# Mutating a nanobody against a Georgenia pyridoxamine 5'-phosphate oxidase family protein

The target was a pyridoxamine 5'-phosphate oxidase family protein from Georgenia.

Target sequence: MDYDDGDRIKSLTELQCWELVESEDLARLAVSVDDRPDIFPVTYVSHGGKLYVRTTQGSKLLELAINNQVAVEIDKVQEDSATSVVMHGQARRLESEAEILAAEKLPLRTRRQITSPVYIEITPSDVNGRWFDFSPAEAG

Starting nanobody, numbered sequentially rather than by an antibody scheme: QVQLQESGGGLVQAGGSLRLSCAVSGIEVEFAVMYWYRQAPGKQRELVAIILRAGETGYADSAKGRFTISRDNTKNTVYLQMDNLKPEDTAVYYCNARANGREYWGQGTQVTVSS

This is the structural model for those sequences.
């Protein structure tokens, strides 16, 4: 019997997508410049329907992502299933003092602010998620 | 250091109402996804309700139309209003928080619904 993808892969509702995005803190940020893709593992905080990433002045991430279209992937792998969300959006550097102070209050995990931090805001344009069933097939 | 403390459980007659509270310390509820789960004797723990950081809510089918999750950021507290209770709602109810890839559980509060 052939595997039925419709039963083992399901689309997430918007609520389910945002549940994953809002509960996790590790993402993969993708950019493309001159048809060359790059992927950066980043920590982030979801707030107000947007994602926030702290980086340093002069980082490769900052150089490539700023004022650019990006994609973000977030997942969670469980015993017999996985959830994955992909979003597309626009990344910008936070410039105003008010925005930077607000970003500094966000609970960005396990960082030290020992240098001049730079904050990137990602505004999603779309969010799509999938759920995967990896449970064993019933077989003899 | 993070603590979730449920309260408001007890014995109630079918058709009655209860309001559960989850007082949170060590994290801010406005930066977490907050959940109510329940576990009846001999059954698996099941999701009852969820509230996202942006305030959108979701419910298990068994709870829709009867239960309401809400959050008060100034009191750092999450609530579950349970109306039209049925004997099959009898369970230990748990508050759960997920933030920054971490998960925290309360100790649970017993809800018993008599016929």
């Amino acid at each position: 019997m052939d595997y039925d993808d419709g039963d083992r892969i399901k689309s997430l509702t918007e609520l389910q997508c945002w549940e994953l995005v809002e509960s996790e803190d590790l993402a993969r940020l993708a950019v493309s410049v001159d048809d060359r893709p790059d992927i950066f593992p980043v920590t982030y905080v979801s707030h107000g329907g947007k994602l926030y990433v702290r980086t340093t002045q002069g980082s490769k991430l900052l150089e490539l992502a700023i004022n650019n279209q990006v994609a973000v992937e977030i997942d969670k792998v469980q015993e017999d299933s996985a959830t994955s969300v992909v979003m597309h959006g626009q990344a910008r550097r936070l410039e105003s003092e008010a925005e930077i102070l607000a970003a500094e209050k966000l609970p960005l995990r396990t960082r030290r602010q020992i240098t001049s931090p730079v904050y990137i805001e990602i505004t999603p344009s779309d969010v799509n998620g999938r759920w995967f069933d990896f449970s064993p097939a019933e077989a003899g | 250091q993070v603590q979730l403390q449920e309260s408001g459980g007890g014995l109630v007659q079918a058709g009655g109402s209860l309001r559960l509270s989850c007082a949170v310390s060590g994290i801010e509820v406005e930066f977490a996804v907050m959940y109510w789960y329940r576990q009846a004797p001999g059954k698996q723990r099941e999701l009852v309700a969820i509230i996202l950081r942006a305030g959108e809510t979701g419910y298990a089918d068994s709870a829709k139309g009867r239960f309401t999750i809400s959050r008060d950021n100034t009191k750092n507290t999450v609530y579950l209003q349970m109306d039209n209770l049925k004997p099959e709602d009898t369970a230990v109810y748990y508050c759960n928080a997920r933030a920054n890839g971490r998960e925290y559980w309360g100790q649970g509060t017993q809800v018993t619904v008599s016929s």

All structures and changes in binding described here came from computation, not from measurement.

## Trial 1: p.Arg53Lys

With p.Arg53Lys in CDR2, predicted binding was stronger than for the starting nanobody. Arginine had rested against the target's Glu22, hydrogen bonding to it through its own backbone, and had also bonded to the backbone of target Ser46. Lysine kept all this and added packing against Ser46, perhaps because its slimmer tip fitted better. Although the binder's Arg98 lost its salt bridge to target Glu19, the mutation was carried forward.

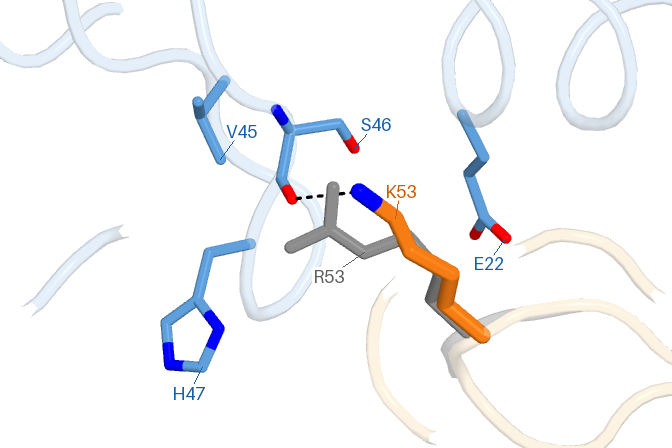
The p.Arg53Lys site, with the old side chain in gray, the new one in orange, and target Glu22, Val45, Ser46 and His47 in blue. Here and below, any dashes link polar atoms that lie close in one sampled model; some don't hold up in repeat predictions, and the text doesn't count them.

## Trial 2: p.Phe31Ile + p.Lys53Arg

Combining p.Phe31Ile in CDR1 with the reversion p.Lys53Arg made the modelled interface deteriorate sharply, and both were dropped. Phe31 had lain against Pro107 in a target loop, whereas this variant could not be placed reliably. Since only Ile31 distinguished it from the starting nanobody, replacing the flat aromatic ring with a shorter, branched side chain was probably the larger problem.

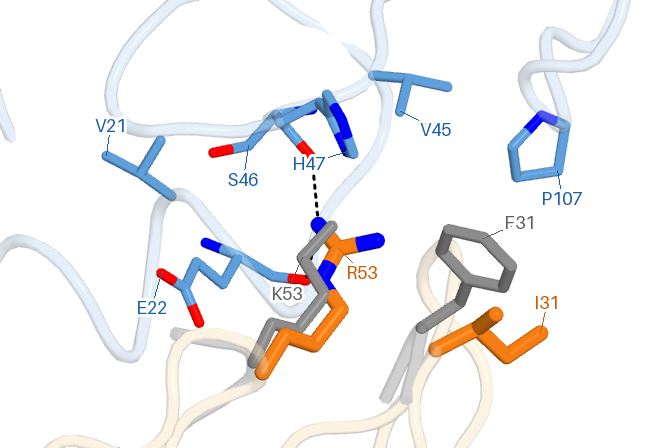
The p.Phe31Ile + p.Lys53Arg sites, with target residues including Glu22, Ser46 and Pro107.

## Trial 3: p.Ala54Val + p.Glu56Arg

The CDR2 pair p.Ala54Val + p.Glu56Arg improved the modelled interface. Ala54 had only grazed target Glu22, while the larger valine reached Gly48 in a target loop. Arg56 preserved glutamate's packing against target Leu15 and added a salt bridge to Glu14, a sensible match for an acidic helix. The bridge between binder Arg98 and target Glu19 also returned. Both mutations were kept, though their separate contributions remained unknown.

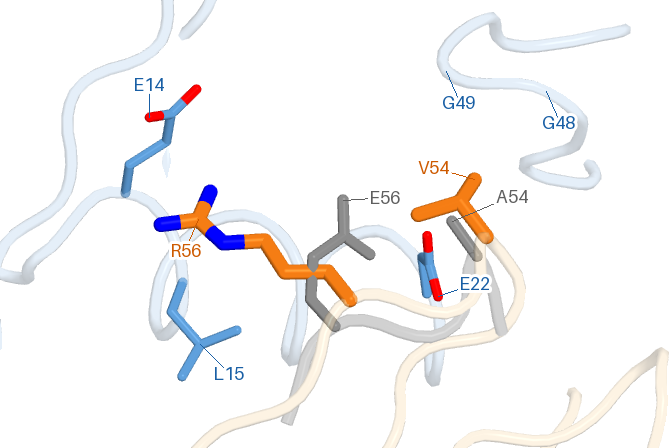
The p.Ala54Val + p.Glu56Arg sites, with target residues including Glu14, Leu15, Glu22 and Gly48.

## Trial 4: p.Tyr35Asn + p.Thr57Leu

Predicted binding was essentially unchanged by p.Tyr35Asn + p.Thr57Leu, and neither was adopted. In CDR1, Tyr35 had both packed against and hydrogen bonded to target Glu19, but the shorter asparagine made no lasting contact. In CDR2, position 57 merely brushed target Leu15 with either side chain. The contacts did not explain why losing the tyrosine cost so little.

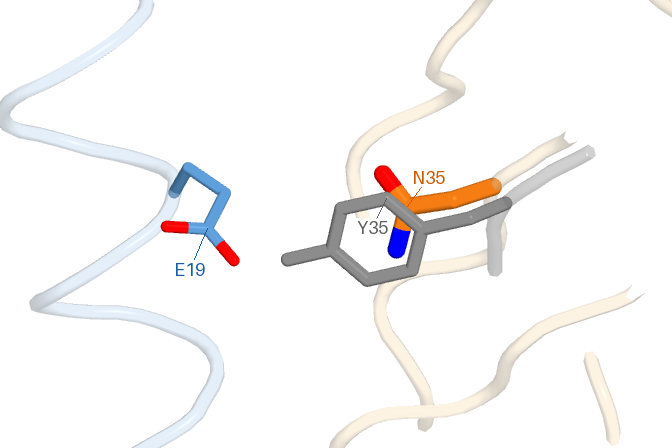
The p.Tyr35Asn site beside target Glu19.

## Trial 5: p.Gly58Leu + p.Arg102Ile

After p.Gly58Leu + p.Arg102Ile, predicted binding was much weaker than for the best design so far. Gly58 in CDR2 had lightly touched target Leu15, and Arg102 in CDR3 had sat near the similarly charged target Arg109. Removing that repulsion might have helped, yet no dependable binding arrangement emerged. Leucine may have been too bulky for the glycine site, but the pair was tested, and discarded, together.

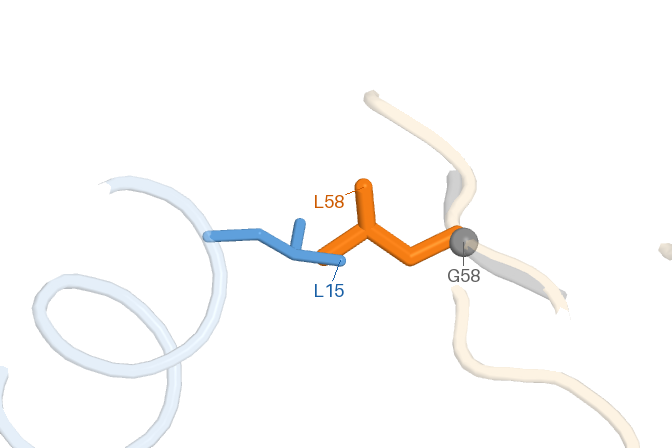
The p.Gly58Leu site near target Leu15, with the variant overlaid on the earlier design's pose.

## Trial 6: p.Tyr35Met + p.Leu52Val

The combination p.Tyr35Met + p.Leu52Val caused a large deterioration of the modelled interface and was rejected. Leu52 in CDR2 had nestled against Leu15, Trp18, Glu19 and Glu22 on the target helix. Valine has less reach, and methionine lacks the hydroxyl that Tyr35 could offer Glu19. Either loss could have mattered, but the variant's placement was too uncertain to reveal its contacts.

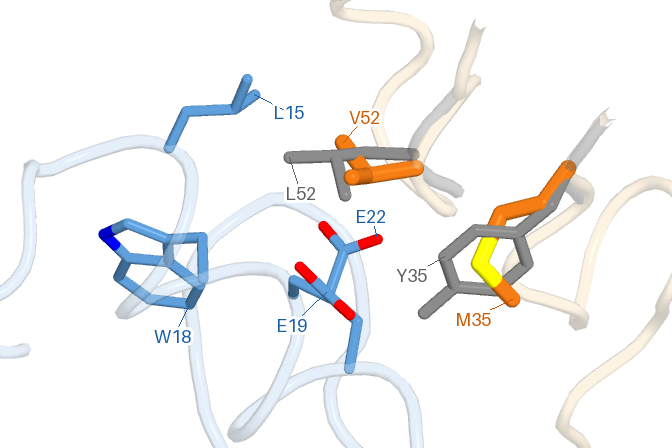
The p.Tyr35Met + p.Leu52Val variant overlaid on the earlier pose, with target Leu15, Trp18, Glu19 and Glu22.

## Trial 7: p.Gly101Arg

In CDR3, p.Gly101Arg left predicted binding far weaker, so glycine stayed. The hydrogen bond between this residue's backbone and that of target Ser23 survived, and arginine added packing against target Glu24 and Asp25, though without a salt bridge. Elsewhere, binder Lys53 stopped packing against target Ser46. These changes hardly accounted for so large a loss. Possibly the loop needed glycine's small size or backbone freedom.

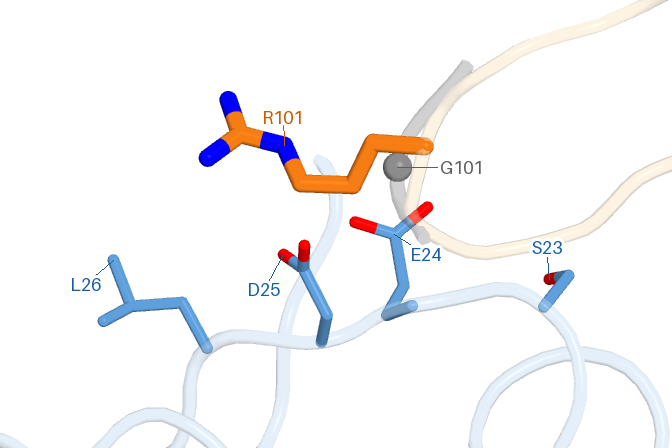
The p.Gly101Arg site with target Ser23, Glu24, Asp25 and Leu26.

## Trial 8: p.Lys53Ala

Shortening a CDR2 side chain through p.Lys53Ala gave stronger predicted binding, and this became the best design so far. Alanine gave up both interactions with target Ser46 but retained the packing and backbone hydrogen bond with Glu22. Binder Phe31 gained contact with target His47 and Leu106, and binder Val33 with target Glu19, while binder Leu52 lost its contact with Glu22. The smaller residue may have let CDR1 settle closer to the target.

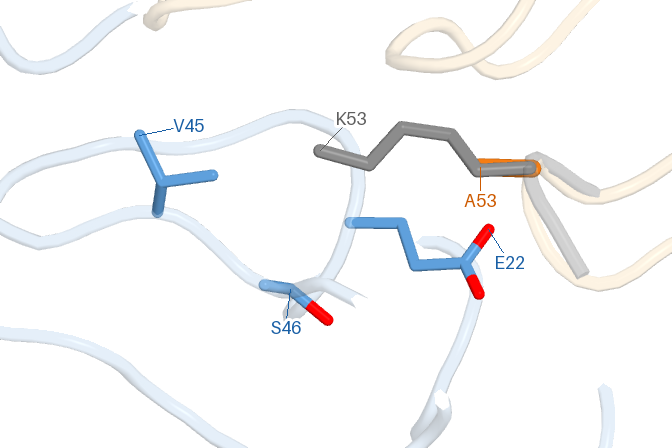
The p.Lys53Ala site with target Glu22, Val45 and Ser46.

## Trial 9: p.Leu52Tyr

With p.Leu52Tyr in CDR2, the modelled interface deteriorated severely, and leucine was retained. It had fitted against target Leu15, Trp18 and Glu19, whereas the tyrosine variant found no convincing position on the target. A long, rigid ring with a polar tip probably suited this largely hydrophobic patch poorly.

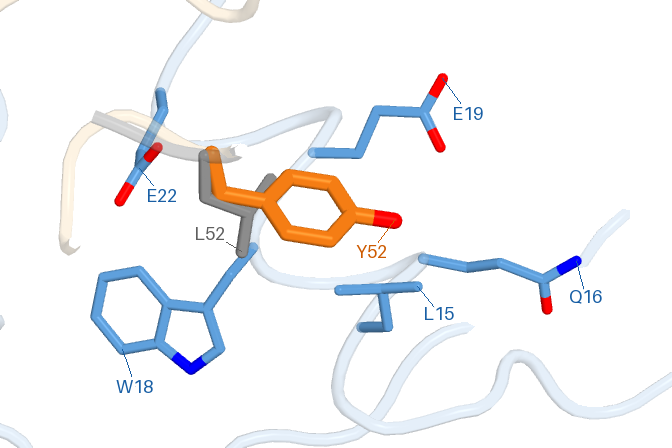
The p.Leu52Tyr variant overlaid on the earlier pose, with target residues including Leu15, Trp18 and Glu19.

## Trial 10: p.Leu52Lys + p.Ala53Tyr

The neighbouring mutations p.Leu52Lys + p.Ala53Tyr made predicted binding much weaker and were not kept. No trustworthy complex was obtained. Despite the acidic residues nearby, lysine would have brought a charge to where leucine covered target Leu15 and Trp18. Tyrosine would have added bulk where alanine met target Glu22. Their effects could not be separated.

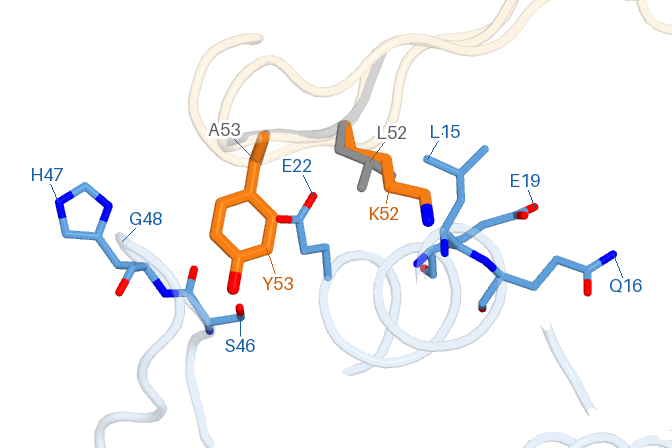
The p.Leu52Lys + p.Ala53Tyr variant overlaid on the earlier pose, with target residues including Leu15, Glu19, Glu22 and Ser46.

## Trial 11: p.Leu52Val

On its own, p.Leu52Val produced far weaker predicted binding and was set aside. Valine still touched target Leu15 and Glu19 and picked up Glu22, but it no longer reached Trp18. Binder Val54 also lost its packing against target Gly48, as did binder Arg56 against target Leu15. Hydrophobic character alone was apparently insufficient, and leucine's length and shape may have seated the surrounding loop. This mutation could also have explained much of the loss in trial 6.

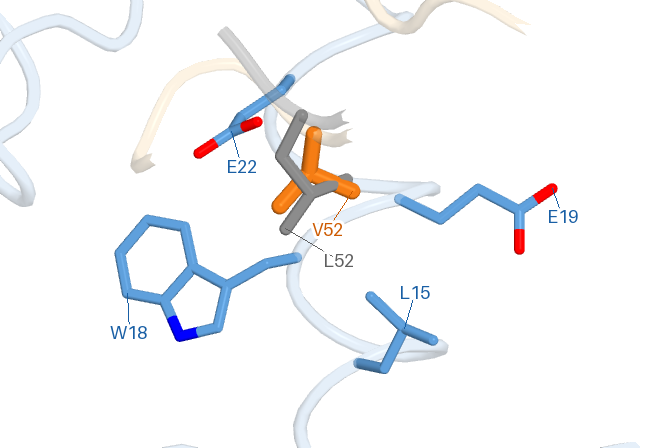
The p.Leu52Val site with target Leu15, Trp18, Glu19 and Glu22.

## Trial 12: p.Leu52Pro

At the same position, p.Leu52Pro made the modelled interface deteriorate greatly, so Leu52 again remained. The variant could not be positioned with any certainty. Proline restricts the backbone and lacks an amide hydrogen, so it may have distorted CDR2 besides removing leucine's reach toward target Leu15, Trp18 and Glu19.

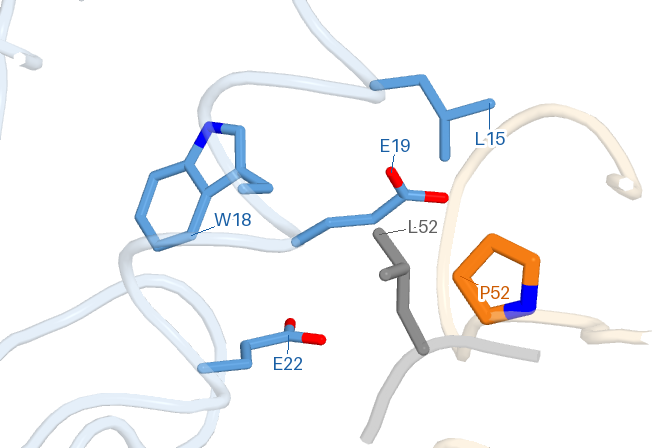
The p.Leu52Pro site with target Leu15, Trp18, Glu19 and Glu22.

## Trial 13: p.Arg102Glu

The CDR3 charge reversal p.Arg102Glu left predicted binding about the same and was not carried forward. It removed the positive charge near target Arg109, but glutamate formed no persistent contact in return. That repulsion therefore seemed unimportant. The tolerance here also cast suspicion on p.Gly58Leu in trial 5, although isoleucine at 102 was never tested alone.

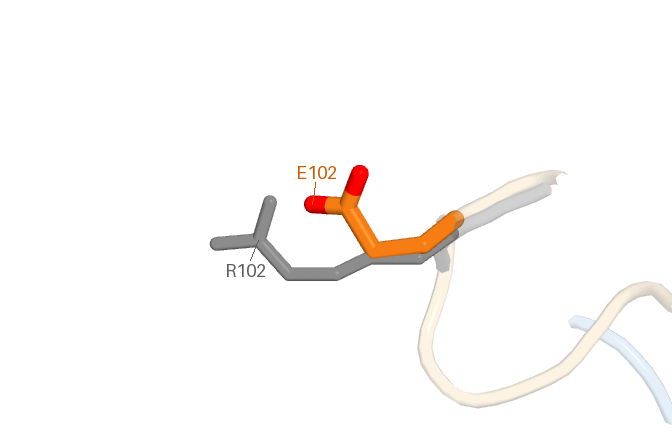
The p.Arg102Glu site, with no target residue near enough to be drawn.

## Trial 14: p.Tyr35Phe

When p.Tyr35Phe removed a hydroxyl from CDR1, predicted binding was weaker, and tyrosine was kept. The ring still leaned on target Glu19, but the hydrogen bond was gone. Binder Ala53 also lost its packing against target Glu22, while binder Asn100 gained a hydrogen bond to the backbone of target Pro107. Leaving a nonpolar ring against a carboxylate may have been the cost. The bond itself did not appear indispensable, since asparagine, alongside p.Thr57Leu, had lost it with little effect.

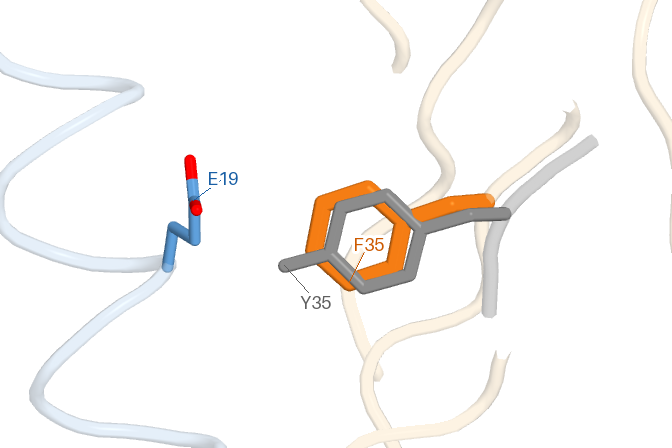
The p.Tyr35Phe site beside target Glu19.

## Trial 15: p.Phe31Trp

Enlarging a CDR1 ring with p.Phe31Trp made the modelled interface deteriorate, and the mutation was dropped. Tryptophan preserved the contacts with target His47, Leu106 and Pro107 and added Val45. Meanwhile, packing against target Glu22 shifted from binder Ala53 to Leu52. The bigger ring may have nudged CDR2 out of its preferred position, outweighing the added contact.

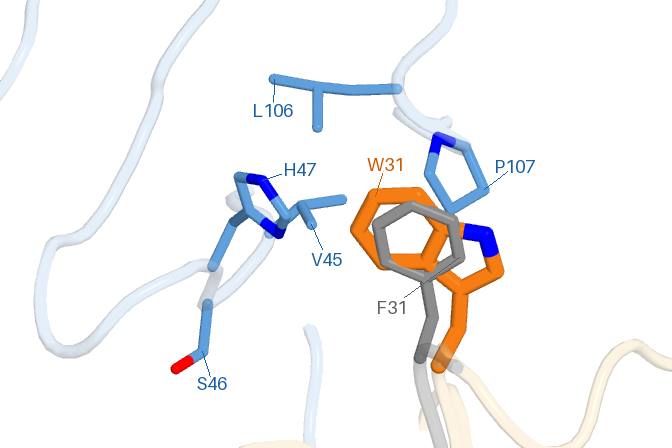
The p.Phe31Trp site with target Val45, Ser46, His47, Leu106 and Pro107.

## The final design: p.Arg53Ala + p.Ala54Val + p.Glu56Arg

The best design overall came from trial 8. Its interface was modelled with confidence, and its predicted binding was much stronger than that of the starting nanobody.

Final sequence: QVQLQESGGGLVQAGGSLRLSCAVSGIEVEFAVMYWYRQAPGKQRELVAIILAVGRTGYADSAKGRFTISRDNTKNTVYLQMDNLKPEDTAVYYCNARANGREYWGQGTQVTVSS

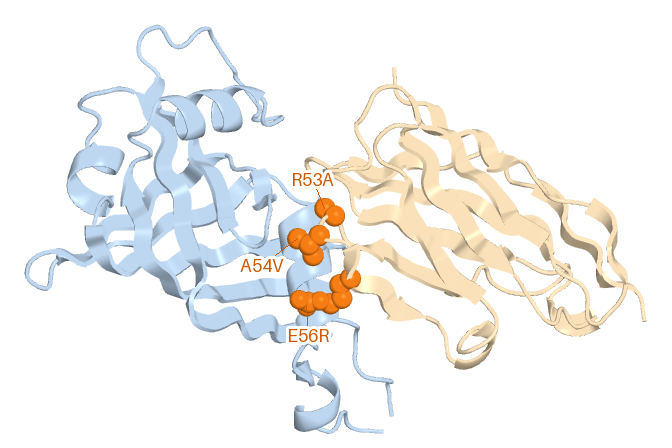
The whole final complex, with the target in pale blue, the binder in pale orange and the side chains that differ from the start as orange spheres.

## What this target wants from a binder

The predictions favored a close fit to the target's acidic helix, from Glu14 to Ser23. Binder position 52 needed leucine against target Leu15, Trp18 and Glu19, as tyrosine, valine and proline each weakened predicted binding greatly. Around it, binder Arg56 and Arg98 formed salt bridges to target Glu14 and Glu19, respectively. Binder Val33, Tyr35 and Ile50 also surrounded Glu19, with tyrosine preferred over phenylalanine at 35.

Beside target Glu22, the models preferred compact residues that hydrogen bonded through their backbones: alanine at binder position 53 and valine at 54, the latter tested only with Arg56. In CDR3, Asn100 and Gly101 made backbone hydrogen bonds to target Ser23, while the charge at binder position 102 mattered little. Phenylalanine at binder position 31 best suited the target patch of His47, Leu106 and Pro107.

The predictions argued against replacing the binder's Leu52, resizing its Phe31, or placing long side chains at its positions 53 and 101, even where a larger residue touched more of the target.